# Designing a minibinder against Exosporium protein C

Target, Exosporium protein C from Bacillota: MALINYNRSILTNLRNGVSIPVTSTPRRIMEFGLFIDNPVNFVELLTTVGWDVTNVELRSNQPNQPTLQIEVRMDGTTVGSTTQESISNNEDEPLEMTTKFQTVLTNVSAGHHVFQVFVSNTQPEQGDITISGPANVSGKLIRNS

Starting minibinder: SELVRRGEQFIRDEAPLMPLHPQIDRIEFKLSRETHDDEEDESLSMSFYDAAGRPIGYQWLPL

The two are predicted to dock like this:
């Protein structure tokens, strides 16, 4: 296998390198373009988003878990996604988490494609989400032979 | 501006490491402002073209 093309978007490599509020409205935080030479080759995307939670609200008889949704879009279409629940229910403690996932695409048409990372807080009434880093995304075009 | 300086740094320090860098003939810059939840977001886009005018790379830098 050979790496044919590569690009990335680096918001920050550092914990607390940025401070981006996340609401229920999806927000684009990273974007780059990658040229695809042939649909027989595949694209590997690696997404890393560091985030924290503050102001967690307790609900009667169940814990609050603010939830981050992360989408990877290619030319405006979602091609990868994940949701991550926070790992603490304590409203008095900020929590710091890093979510990382891979997206593998086959049969992507030849030409230039734009990849975007969008974030949203799917449970905004349960607490505040901030993107604090690290935050980066990379795309590799890989020839299978 | 800060975005322009970061864009120039990318072109100087990072773009040469892209596999298709030798094919770049023209770079177009675009400064944009967008509103998200009543806040203005500034960004810089850089579009990379080959000699035939084909897009071969793209970078986006938020403020």
């Amino acid at each position: 296998m050979a790496l044919i093309n590569y690009n990335r978007s680096i918001l920050t490599n550092l914990r607390n390198g940025v401070s981006i509020p996340v609401t229920s409205t999806p927000r684009r935080i990273m974007e780059f373009g990658l040229f695809i030479d042939n649909p027989v080759n595949f694209v590997e995307l690696l997404t890393t988003v560091g985030w924290d939670v503050t102001n967690v609200e307790l609900r009667s008889n169940q814990p609050n878990q603010p939830t981050l949704q992360i989408e990877v879009r290619m030319d405006g279409t979602t091609v990868g996604s994940t949701t991550q629940e926070s790992i603490s229910n304590n409203e008095d403690e900020p929590l710091e988490m890093t979510t990382k996932f891979q997206t593998v695409l086959t049969n992507v048409s030849a030409g230039h494609h734009v990849f975007q990372v969008f974030v949203s807080n799917t449970q905004p009434e349960q607490g505040d989400i901030t993107i604090s880093g690290p935050a980066n995304v990379s795309g590799k075009l890989i020839r299978n032979s | 501006s800060e975005l322009v300086r970061r864009g120039e740094q990318f072109i100087r320090d990072e773009a040469p490491l892209m596999p298709l860098h030798p094919q770049i003939d023209r770079i177009e810059f675009k400064l944009s402002r967008e509103t998200h939840d009543d806040e203005e977001d500034e960004s810089l886009s850089m579009s990379f073209y080959d000699a035939a005018g084909r897009p071969i790379g793209y970078q986006w830098l938020p403020l």

All structures and effects on binding here are a model's predictions, presumably reasonable but not measured.

## The binder's helix and the loop that follows it

The variant V4I, L17A, R33I is predicted to be severely damaging relative to the starting design. In the binder, Val4 and Leu17 sit in the helix and Arg33 in the first strand, none in steady contact with the target. The variant cannot be placed reliably on the target, and the contacts do not explain why.

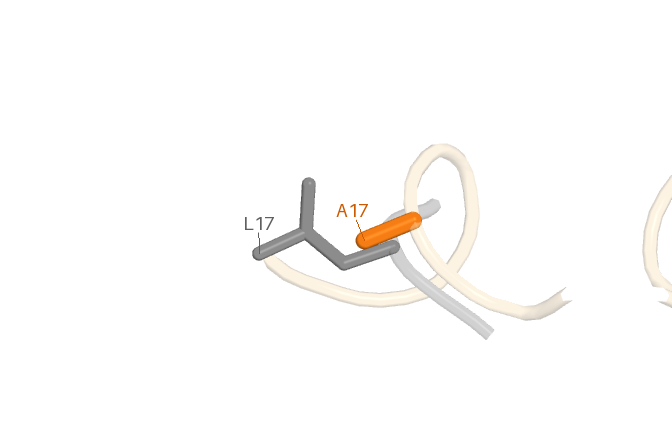
The binder's L17A mutation, with the old side chain gray and the new one orange; target residues, blue in close-ups, are too distant to appear. In every panel, a dashed line is a polar contact in that particular model; the text follows the consensus of the predictions, so the two can differ.

P19T with I56M is also predicted to be very damaging. The binder's loop residue Pro19 rests against target Asn5 and Tyr6, while Ile56, in its third strand, grazes target Phe35 and His112. No dependable binding mode emerges. Losing proline's rigid ring may loosen the loop, though neither mutation is tested alone.

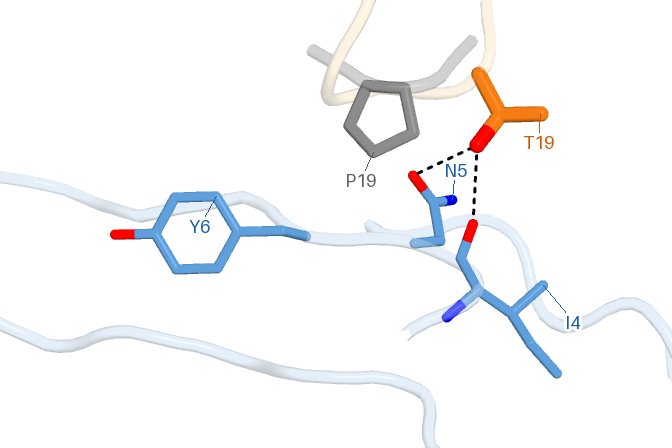
P19T beside target Ile4, Asn5 and Tyr6.

Combining E14D, M18K and D41N is predicted to do severe damage. The binder's Glu14 (helix) and Asp41 (second strand) form salt bridges with target Arg8 and Arg27, and its loop residue Met18 brushes target Tyr6. The new placement is uncertain, but shortening one acid, neutralizing another and adding a lysine may suit this arginine-bearing surface poorly.

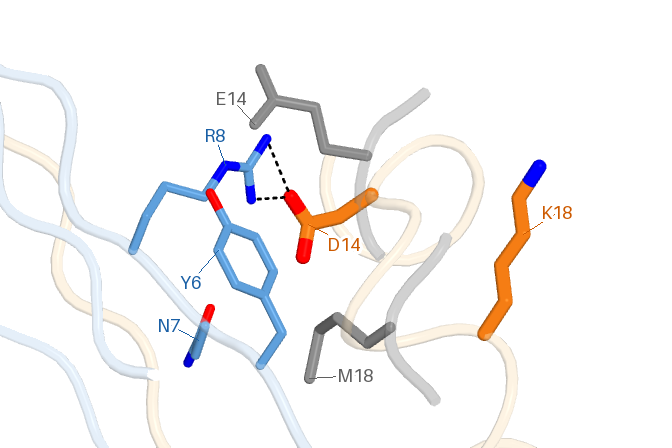
E14D and M18K near target Tyr6, Asn7 and Arg8.

For M18V, L20Q and D41T, the prediction is again strongly damaging, with no trustworthy arrangement of the complex. Binder Leu20 lies against target Asn5 and Phe35, and polar glutamine may be a poorer partner for the aromatic ring. The variant also shortens the side chain near target Tyr6 and removes the acid paired with target Arg27.

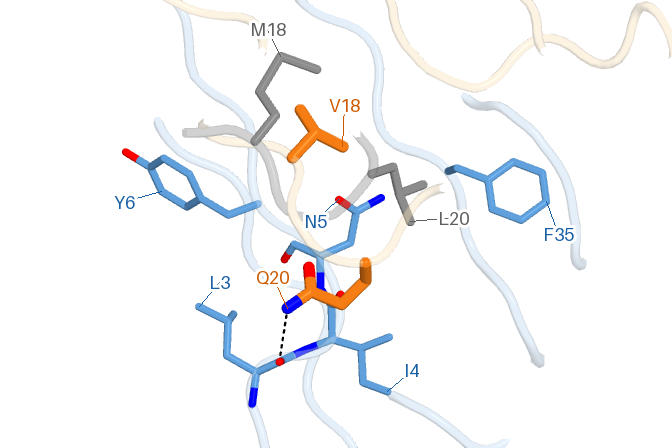
L20Q and M18V with target Leu3, Ile4, Asn5, Tyr6 and Phe35.

## The binder's strands and their connecting loops

H36D with Y49F is predicted to be damaging. His36, in the binder's first strand, leans on target Thr25 and Arg27, whereas aspartate makes no lasting contact despite the arginine's opposite charge. Binder Asp37 also loses its hydrogen bond to target Thr23, and binder Asp41 its salt bridge. Position 49, in the second strand, has no steady contact either way, making H36D the likelier cause.

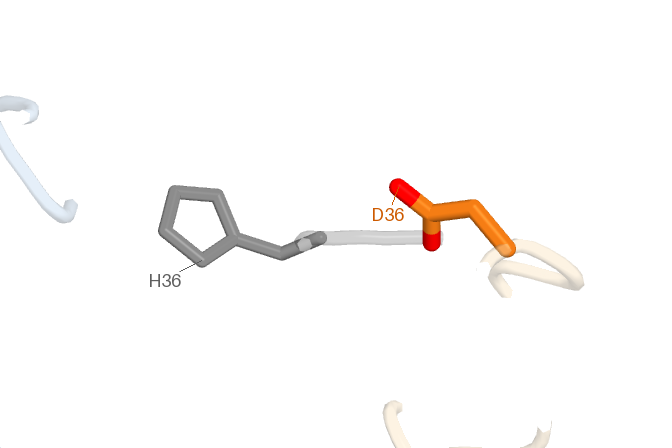
H36D, with the old binder superimposed on the new pose and no target residue near enough to draw.

The mutations E34F, H36L and Y58R together are predicted to be highly damaging. In the parent sequence, third-strand Tyr58 lies across target Glu31, Phe32, Gly33, His112 and Val114 and hydrogen-bonds to Glu31, while first-strand Glu34 pairs with target Arg28. Replacing both along with His36 probably removes too much support, and the model finds no convincing fit.

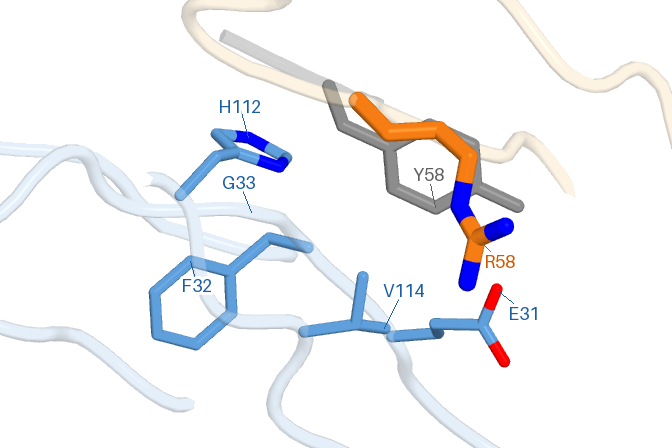
Y58R, with the variant superimposed on the earlier design's pose, among target Glu31, Phe32, Gly33, His112 and Val114.

A variant carrying F10R, R54L and I56T is predicted to be damaging. The binder's helix residue Phe10 skims target Arg8, its loop residue Arg54 rests on target Phe35, and its Ile56 lightly touches that ring too. An added positive charge near Arg8 or poorer cover for Phe35 could be responsible, but the new complex is too uncertain to tell.

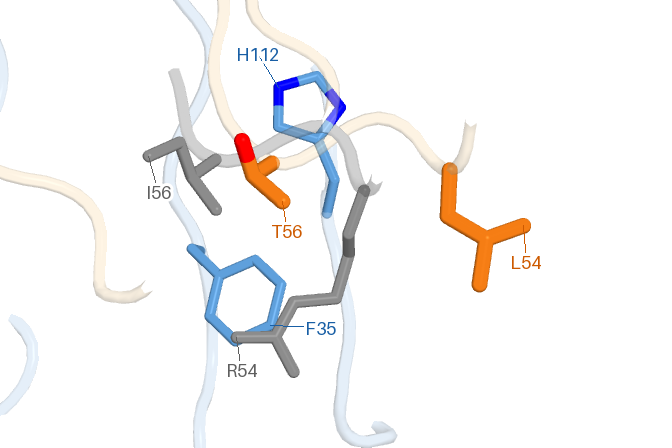
I56T and R54L next to target Phe35 and His112.

D25V with P55L is predicted to be advantageous, and this variant becomes the parent sequence. The binder's loop residue Leu55 sits against target His112, as proline did, and first-strand position 25 still has no steady contact. Binder His36 gains hydrogen bonds to the backbone of target Thr25 and Pro26, while binder Arg54 and Tyr58 lose contact with target Phe35 and Val114, respectively. A small shift in seating may explain the benefit.

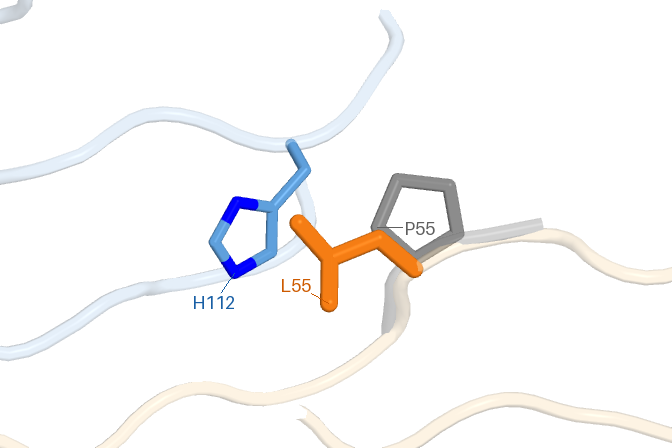
P55L against target His112.

## The helix opposite target Tyr6 and Arg8

Adding L17A, P22D and Y49F is predicted to be damaging. Binder Leu17 only grazes target Arg8, and alanine grazes both Tyr6 and Arg8. Binder positions 22 and 49 have no steady contact before or after, so the interface explains little. Losing a loop proline might affect the binder's own shape.

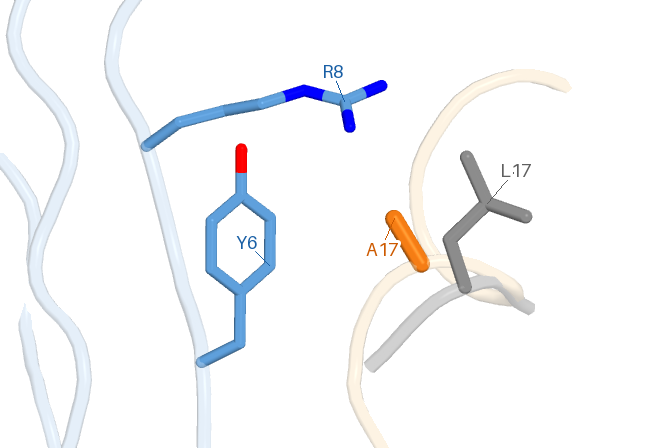
L17A near target Tyr6 and Arg8.

With I27V and F48M as its partners, L17A gives a variant predicted to be advantageous, and all three enter the parent sequence. Binder Ala17 now nestles against target Tyr6, and binder Tyr58 regains target Val114. Strand positions 27 and 48 make no steady target contact. Alanine may let the helix settle closer, but it also appears in damaging variants, so its partners seem to matter.

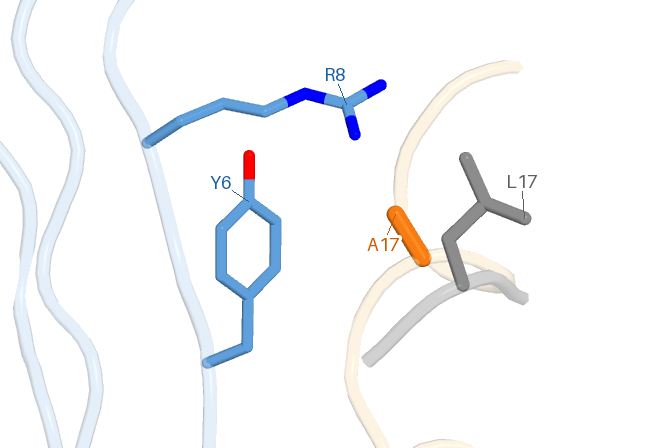
L17A facing target Tyr6 and Arg8.

The combination F10W, A17R, D41S is predicted to be advantageous and is carried forward. Binder Arg17 gives up the contact with target Tyr6 and approaches the like-charged Arg8, Ser41 loses the salt bridge to target Arg27, and Trp10 only brushes target Asn7. Elsewhere, binder Pro19 and Ile56 gain packing against target Ile4 and Phe35, respectively. These nonpolar contacts may outweigh the apparent electrostatic costs.

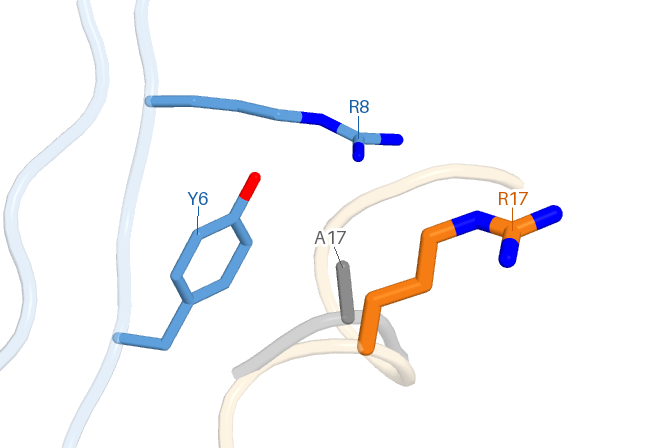
A17R beside target Tyr6 and Arg8.

R17A with M46I is predicted to bring a further advantage, and both join the parent sequence. Binder Ala17 again meets target Tyr6, and the positive charge beside target Arg8 is gone. That is a plausible explanation, although second-strand Ile46, without steady target contact, could contribute through the fold.

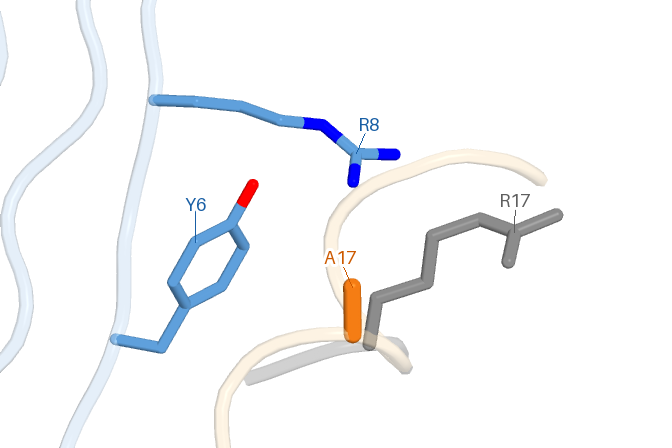
R17A alongside target Tyr6 and Arg8.

## Around target Glu31 and Phe35

Pairing D37Y with Y58K is predicted to be severely damaging. Binder Lys58 keeps the backbone hydrogen bonds with target Asn7 and Gly33 and still touches His112, but loses tyrosine's broader packing and its hydrogen bond to target Glu31. In the binder's loop, Tyr37 rests on target Thr23 and Thr25 without aspartate's hydrogen bonds to them. Backbone pairing apparently cannot make up for these side-chain losses.

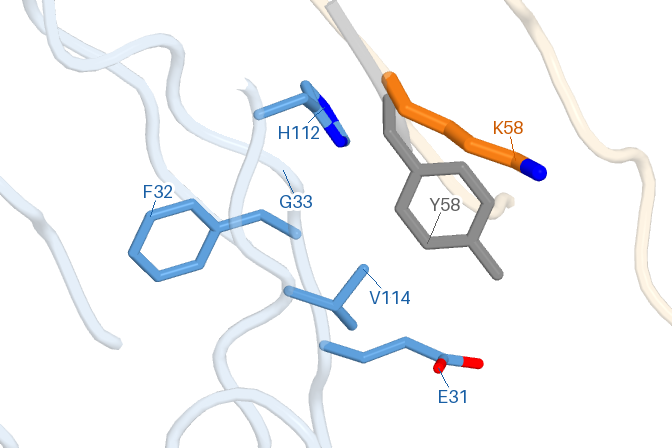
Y58K among target Glu31, Phe32, Gly33, His112 and Val114.

The prediction for A17G, L20Q and L55M is damaging. Binder Gly17 only skims target Tyr6 and Arg8. Gln20 retains leucine's contacts and adds a hydrogen bond to target Asn5, while Met55 still lies on target His112. Glycine's missing methyl group and tendency to weaken helices may be the cost, as may a polar group beside target Phe35.

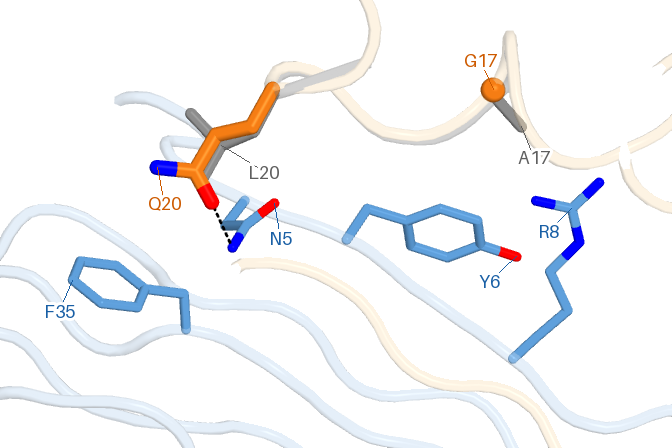
L20Q and A17G with target Asn5, Tyr6, Arg8 and Phe35.

Together, E14R, L20F and L55I are predicted to be very damaging. Binder Arg14 replaces the salt bridge to target Arg8 with a like charge, and Phe20 loses leucine's hold on target Asn5 and Phe35. Binder residues 17 to 19 shed contacts too, although Ile55 stays on target His112. Repulsion and added bulk may be displacing the helix and loop.

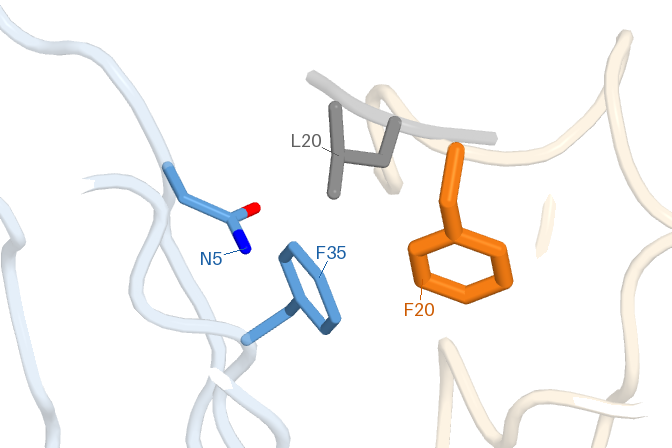
L20F with target Asn5 and Phe35.

The variant E34L, I56V, W60R is predicted to do severe damage. Trp60, in the binder's third strand, spans target Arg28 through Glu31 and pairs with the Glu31 backbone. Arginine gains a salt bridge to Glu31, but loses that backbone bond and the packing on Ile29 and Met30. It also sits near target Arg28, whose salt bridge disappears with E34L, while Val56 scarcely reaches target Phe35. The new ion pair seems a poor exchange for these losses.

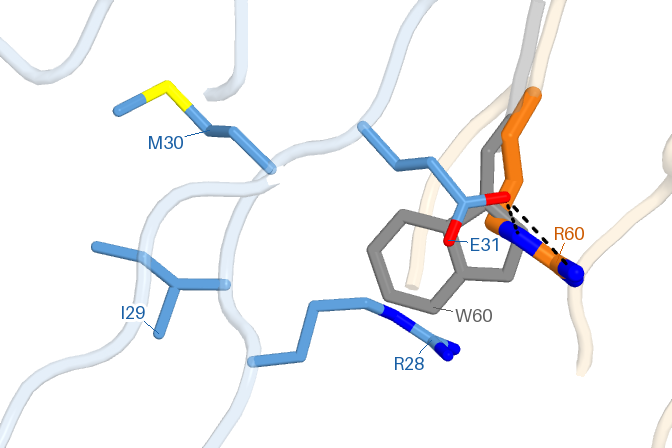
W60R beside target Arg28, Ile29, Met30 and Glu31.

## The whole interface

The best design carries F10W, L17A, D25V, I27V, D41S, M46I, F48M and P55L. It is predicted to have a large advantage over the start, and its interface is modelled with confidence.

Final sequence: SELVRRGEQWIRDEAPAMPLHPQIVRVEFKLSRETHDDEESESLSISMYDAAGRLIGYQWLPL

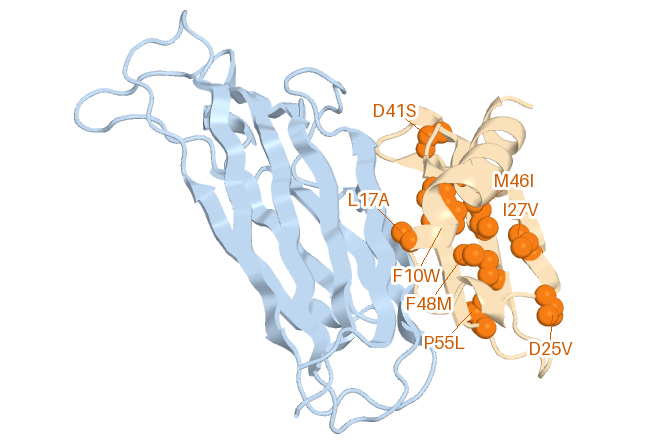
The final complex, with the target pale blue, the binder pale orange and side chains that differ from the start as orange spheres.

The predictions favor a binder whose third strand pairs with the target backbone and presents broad aromatic side chains, Tyr58 and Trp60, to the stretch from target Arg28 to Gly33. They favor acids at binder positions 14 and 34, facing target Arg8 and Arg28, and hydrogen-bonding His36 and Asp37 at the target loop around Thr25. The binder's Asp41 salt bridge appears dispensable.

Nonpolar binder residues complete the favored surface: small Ala17 and rigid Pro19 at target Tyr6, Leu20 and Ile56 at target Phe35, and Leu55 at target His112. Because mutations come in groups, these individual roles remain inferences. The predictions argue against replacing the binder's Tyr58 or Trp60 with basic residues, reversing the charge of Glu14, giving up His36, or making Leu20 polar or bulkier.